The binder, a nanobody, covers a patchwork of helices, strands and loops on its target, a DUF1285 domain-containing protein from Rhodospirillales. All structures and outcomes here are computed, and none is measured.

Target: MTENLPNLSNLSRGGENNFPGPVGFTPRPGQIVCGDIDMRIDAQGLWHYLGSPIGRMELVKLFATVLRRDEAGDHWLITPAEMCRIRVDDAAFMAIELTTSGHGRDQEISFRTNIDQVFTLSDQHPLRIEIHPQTQEPAPYLALDHGLEAKLARPVFYEMVDLGVAEMVEQAHIYGVWSKGHFFPIGNMEDIEAP

Starting binder: QVQLVESGGGLVQAGGSLRLSCAASGSISSALSVGWYRQAPGKERELVAAIFVGGSIDYADSVKGRFTISRDNAKNTVYLQMNSLKPEDTAVYYCNFRRIRKSPSDSGRYDYWGKGTPVTVSS

A model of the two together, with the target as the first chain:
Amino acid sequence: MTENLPNLSNLSRGGENNFPGPVGFTPRPGQIVCGDIDMRIDAQGLWHYLGSPIGRMELVKLFATVLRRDEAGDHWLITPAEMCRIRVDDAAFMAIELTTSGHGRDQEISFRTNIDQVFTLSDQHPLRIEIHPQTQEPAPYLALDHGLEAKLARPVFYEMVDLGVAEMVEQAHIYGVWSKGHFFPIGNMEDIEAP
Amino acid sequence: QVQLVESGGGLVQAGGSLRLSCAASGSISSALSVGWYRQAPGKERELVAAIFVGGSIDYADSVKGRFTISRDNAKNTVYLQMNSLKPEDTAVYYCNFRRIRKSPSDSGRYDYWGKGTPVTVSS
Repeated sequence: MTENLPNLSNLSRGGENNFPGPVGFTPRPGQIVCGDIDMRIDAQGLWHYLGSPIGRMELVKLFATVLRRDEAGDHWLITPAEMCRIRVDDAAFMAIELTTSGHGRDQEISFRTNIDQVFTLSDQHPLRIEIHPQTQEPAPYLALDHGLEAKLARPVFYEMVDLGVAEMVEQAHIYGVWSKGHFFPIGNMEDIEAP
Repeated sequence: QVQLVESGGGLVQAGGSLRLSCAASGSISSALSVGWYRQAPGKERELVAAIFVGGSIDYADSVKGRFTISRDNAKNTVYLQMNSLKPEDTAVYYCNFRRIRKSPSDSGRYDYWGKGTPVTVSS
């Protein structure tokens, strides 16, 4: 049995202080802003506590239910008693599987995360793609609940790209995907001429 | 119908460089993606580098910082500059072109491959 596993009923382990809370969030009466705790989600979506991977998936899923990303982009575990900031290297989750149903504009594209959540690409869970300014590598993100995101794993991103079509949008040719009756741009076709 | 012809492969010592070229018989400027894959004996074909619609580029982790993909749309040619070559880079390198589908129901040929150009990196 491990004595150093994190516990939702006492996240801070006595690390309380006068730390600024999550931006856009007002603490409830009796709720403590406990500052930084030594918990980290790495770039692969793996959770670490006190520098060691958390090996129990059910514990990770439990912590994910209280994870929030504030308006400043910081990540917090928010319980009725405590609000503790954690480190997230990239996105809190990885989308590791893609499934589809339907065809054409009736297509629905769904993603499964590394902790078995399922989200459908939609106006409530839109796609955002960043391009690294120096390497030109894409960093595609699916918006989740509570400001959180899932980064699409490389094979999943390519599966999504293969489902796309060209559409005329405001007199520009745009490549993107249809899901749940909405079109999600991936790239402008005028930018197809690469470096 | 697009045809792709690779050139520039060969035998090179570890630490050396090669530049691969892929000449396309049709325009590559409107492609969904253009890129390079490789297949070592007994292994599955894997992505090396690709340029996607919108201009984004993806490199395999094993080649980042050593390989550079580029293209010349006027010549319908895609290049792979391979520097600091390692024996692990030994493979047949294939040029790949993927066209943009006109609609979700477009069932025409989408994916085009060259015949490959072998690269051997000696230790």

Numbering runs sequentially along each chain, without an antibody scheme. Mutations are always in the binder, and each mutant is built on and compared with the baseline, the best design so far.

## Mutant 1: A31M and Y59N

A31 in CDR1 has no steady contact, while Y59 in CDR2 hydrogen-bonds through its backbone to target R154. Predicted binding is on par with the baseline, which stays. M31 finds no partner, and N59 keeps the bond, which probably needs no particular ring behind it.

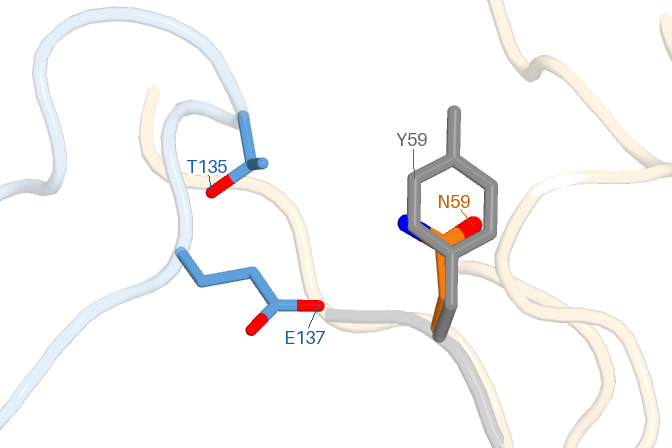
Y59N near target T135 and E137, with the old side chain gray, the new one orange and target residues blue. Each close-up shows one of several predicted models, with close polar atoms joined by dashes; the text counts only contacts that most of the models share.

## Mutant 2: G55V and R98Y

G55 in CDR2 has no lasting partner; R98 in CDR3 forms a salt bridge with target D162. This form is predicted to grip less tightly, and its placement is uncertain. Tyrosine cannot supply the bridge's positive charge, though valine may also contribute.

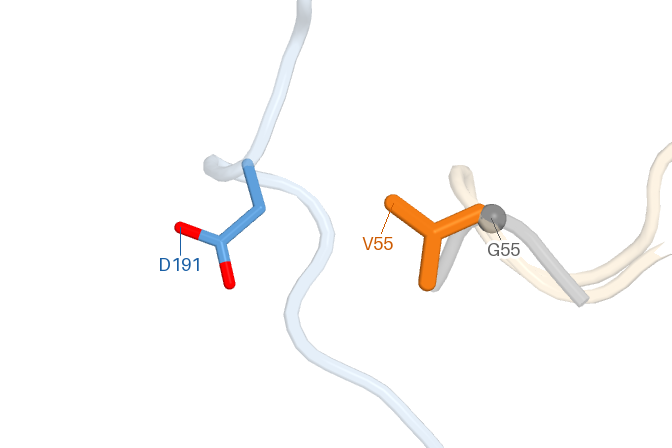
G55V with target D191.

## Mutant 3: I100Y and S105R

In CDR3, I100 rests against target Y175 and M189, while S105 makes no steady contact. With these mutations, the complex is expected to be less stable. No reliable arrangement emerges, so crowding by tyrosine is only a guess.

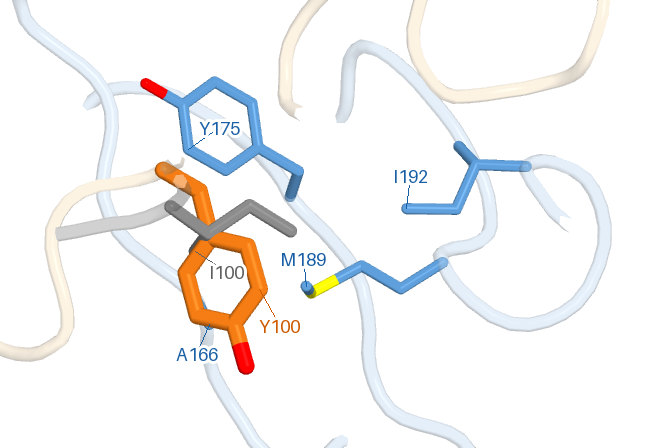
I100Y with target Y175, M189 and I192.

## Mutant 4: G54D and I100Q

G54 in CDR2 grazes target G187, N188 and I192; I100 lies on target Y175 and M189. Predicted affinity decreases, and the docking is doubtful. Both mutations bring polar groups toward hydrophobic surface, a plausible cost.

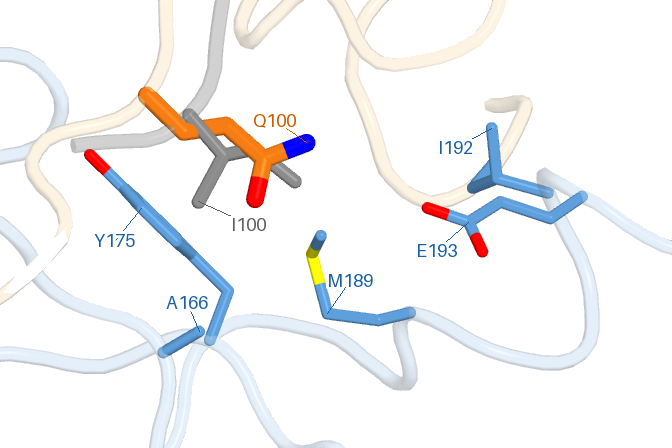
I100Q with target Y175, M189 and I192.

## Mutant 5: F52L and G55R

F52 in CDR2 leans on target Y158, and G55 has no partner. Once both mutations are introduced, the nanobody becomes a far tighter binder in the model, and this is the new baseline. L52 keeps the Y158 contact, while R55 forms a salt bridge with target D191. The bridge may help, but neither mutation is isolated.

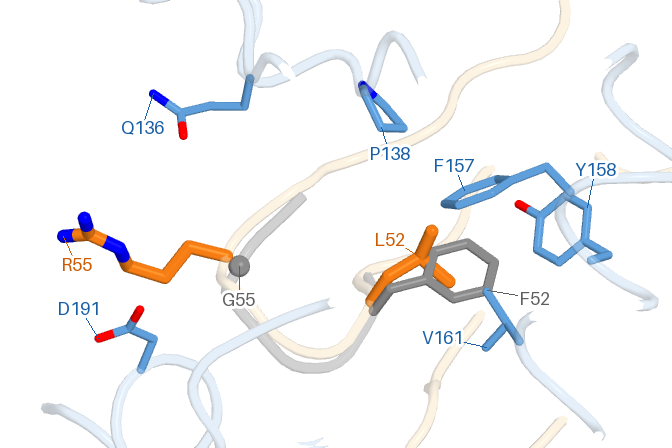
F52L and G55R with target F157, Y158 and D191.

## Mutant 6: G54N and D58G

G54 brushes target G187, N188 and D191. D58 in CDR2, though near the like charge of target E137, forms a salt bridge with R154 and a hydrogen bond with Y158. Computed binding is far weaker than the baseline's, with no trustworthy placement. Glycine forfeits both bonds, and asparagine may crowd position 54.

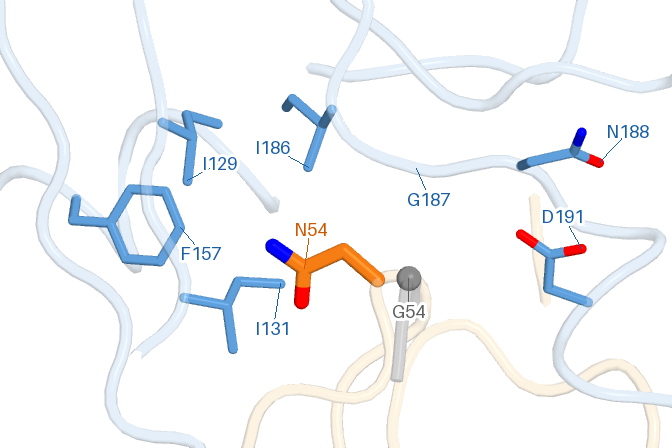
G54N with target G187, N188 and D191.

## Mutant 7: A31Y and S103I

A31 lightly touches target I192, as S103 in CDR3 does target V165. This form is predicted to hold the target less tightly. Y31 still only skims I192, and I103 has no steady partner, so the added hydrophobic bulk apparently buys nothing.

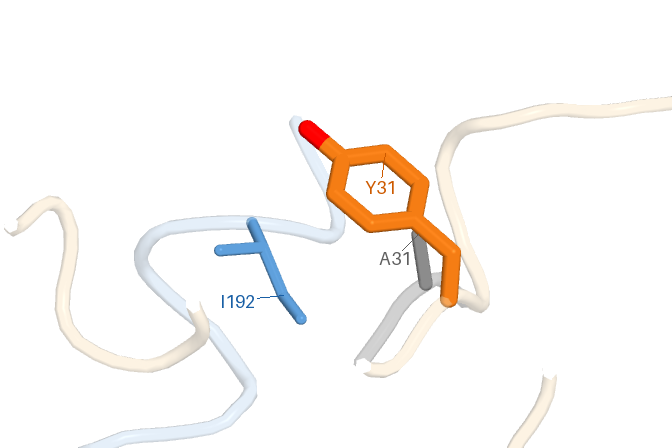
A31Y with target I192.

## Mutant 8: S29T and S56D

S29 in CDR1 grazes target E193, and S56 in CDR2 sits against target P138. The resulting complex is expected to be much less stable, and its geometry is unresolved. A charge beside nonpolar P138 could be costly, although threonine cannot be cleared.

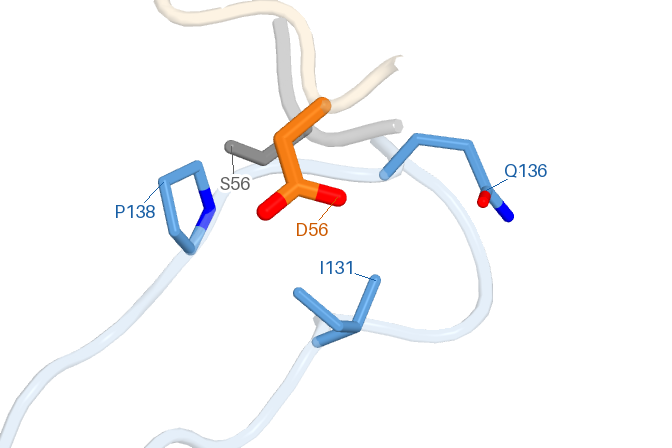
S56D with target I131, Q136 and P138.

## Mutant 9: S56M

S56 contacts only target P138. Predicted affinity increases greatly, making this the baseline. M56 reaches target I131 and F157 as well as P138. The gain belongs to this one mutation, probably because a long, flexible, nonpolar side chain fills a hydrophobic patch that serine leaves open.

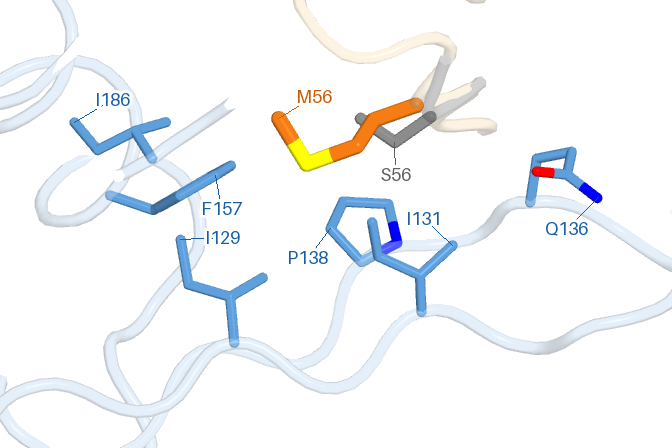
S56M with target I131, P138 and F157.

## Mutant 10: A50Y and Y59E

A50 in CDR2 just reaches target Y158, and Y59 has its backbone bond to target R154. With both changed, the nanobody becomes a weaker predicted binder. Y50 presses on Y158, but E59 loses the bond and M56 leaves target F157. The larger ring may shift the loop.

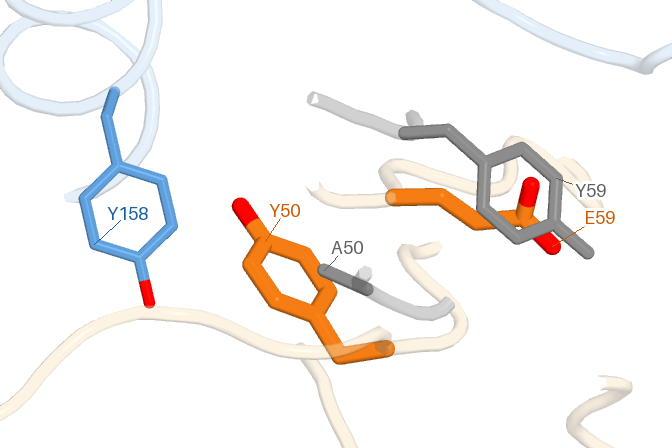
A50Y and Y59E with target Y158.

## Mutant 11: R55G and M56S

R55 lies against target D191, and M56 against target I131, P138 and F157. Restoring the starting residues gives weaker computed binding than the baseline's. G55 has no partner and S56 retains only P138, consistent with the value of methionine's reach.

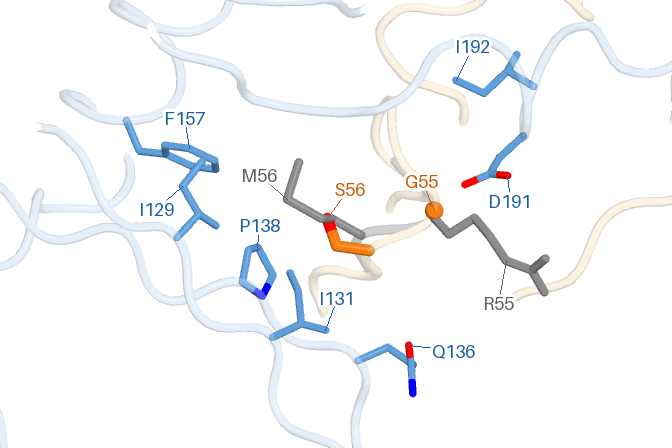
R55G and M56S with target I131, P138, F157 and D191.

## Mutant 12: L32I and R55Y

L32 in CDR1 contacts target V161 and Y175, while R55 meets target D191. This form is predicted to grip more tightly and becomes the baseline. I32 touches Y175 and I192; Y55 rests on target I131 and hydrogen-bonds to the backbone of I186. Binder V53 trades target M189 for I186 and G187, and A50 settles onto Y158. Tyrosine's ring and hydroxyl may suit this partly nonpolar site, though I32 could share the credit.

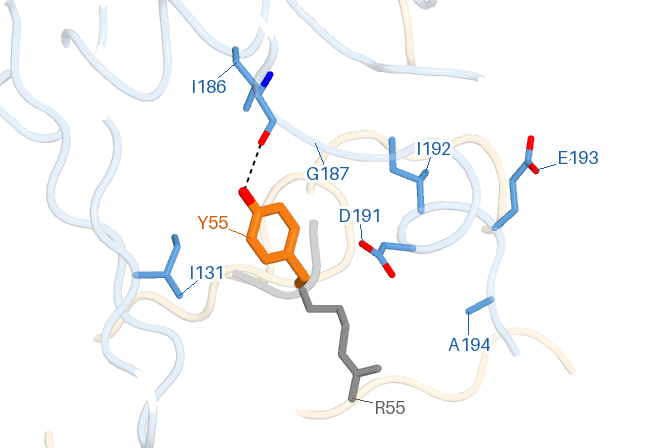
R55Y with target I131, I186 and D191.

## Mutant 13: I100F and R101Q

I100 nestles against target Y175, M189 and I192, and R101 in CDR3 hydrogen-bonds to the backbone of target L163. The mutated complex is expected to be less stable. F100 exchanges I192 for A166, and Q101 loses the bond. Binder L47 and A50 also leave Y158, and these losses seemingly outweigh the contacts gained elsewhere.

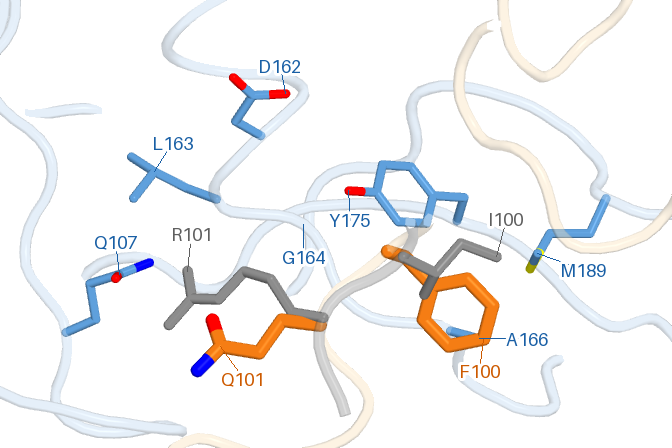
I100F and R101Q with target L163, A166, Y175 and M189.

## Mutant 14: L52I and D58G

L52 contacts target F157 and Y158; D58 bonds to target R154 and Y158. Predicted affinity decreases. I52 swaps F157 for V161, and G58 loses both bonds. New backbone bonds to target E193 and N188 evidently do not compensate.

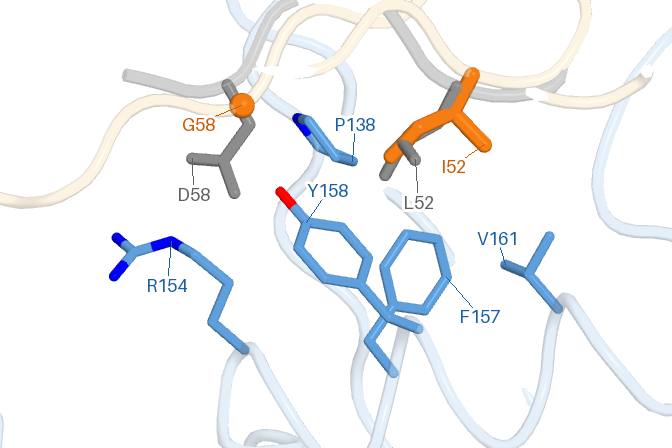
L52I and D58G with target R154, F157, Y158 and V161.

## Mutant 15: L52V

L52, lying on target F157 and Y158, now changes alone. The nanobody becomes a weaker binder in the model. Like isoleucine, valine touches Y158 and V161 but misses F157, suggesting that branching close to the backbone suits this site less well than leucine's shape.

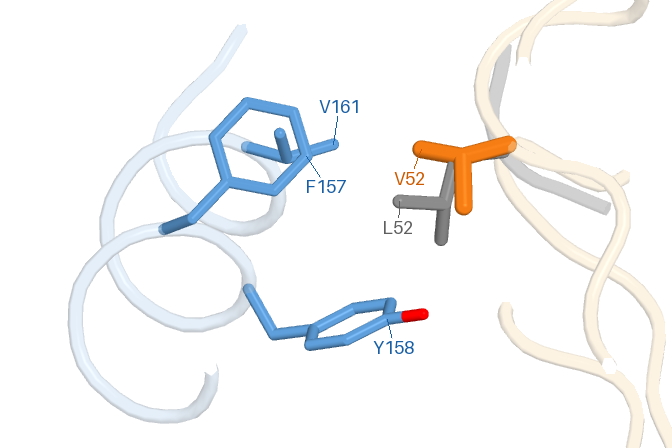
L52V with target F157, Y158 and V161.

## Mutant 16: V53A and I57N

In CDR2, V53 contacts target Y175, I186, G187 and I192, while I57 pairs backbone to backbone with target Q136. Predicted binding is on par with the baseline, which stays. N57 keeps the pairing, but A53 makes only faint contacts. Binder I32 gains target V161, which may offset the loss.

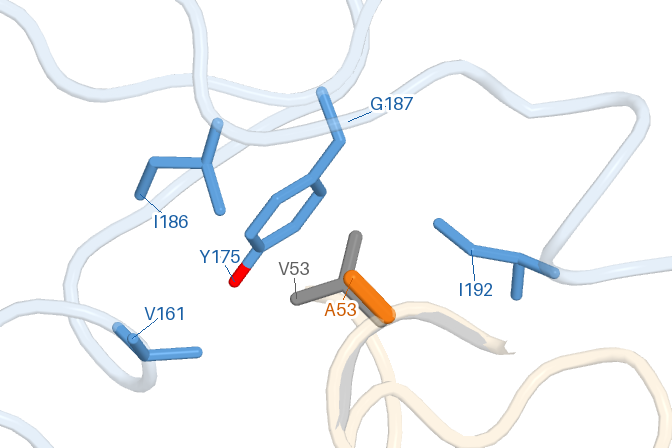
V53A with target Y175, I186, G187 and I192.

## What the predictions favor

The overall best is mutant 12, carrying L32I, F52L, G55Y and S56M. It is predicted to bind far better than the starting design, with a confidently modelled interface.

Final binder: QVQLVESGGGLVQAGGSLRLSCAASGSISSAISVGWYRQAPGKERELVAAILVGYMIDYADSVKGRFTISRDNAKNTVYLQMNSLKPEDTAVYYCNFRRIRKSPSDSGRYDYWGKGTPVTVSS

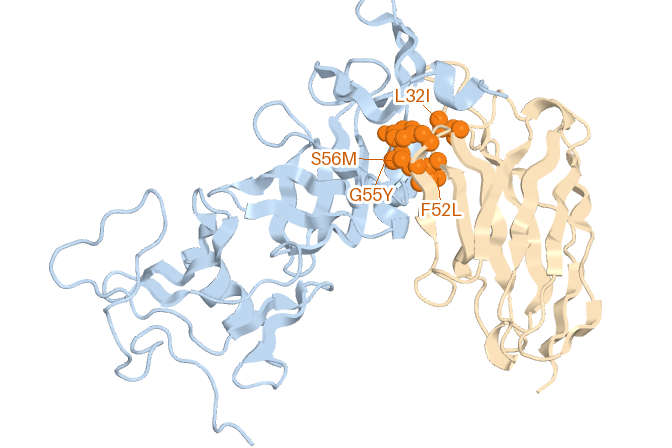
The final complex, with the target pale blue, the binder pale orange and side chains that differ from the start as orange spheres.

The predictions favor a CDR2 that covers the target's hydrophobic surface. The clearest cases are methionine at binder position 56, against target I131, P138 and F157, and leucine at 52, against F157 and Y158. Tyrosine at 55, with isoleucine at 32, adds contact around target I131, I186 and I192.

Evidence from paired mutations also favors keeping binder I100 on target Y175 and M189, along with the polar links from binder D58 to R154 and Y158, R98 to D162, and R101 to the L163 backbone. Positions 57 and 59 bond through their backbones and tolerate asparagine.

The predictions argue against serine at 56 and valine or isoleucine at 52. Less certainly, they also disfavor aspartate at 56, aromatic or polar replacements at 100, and giving up glycine at 54.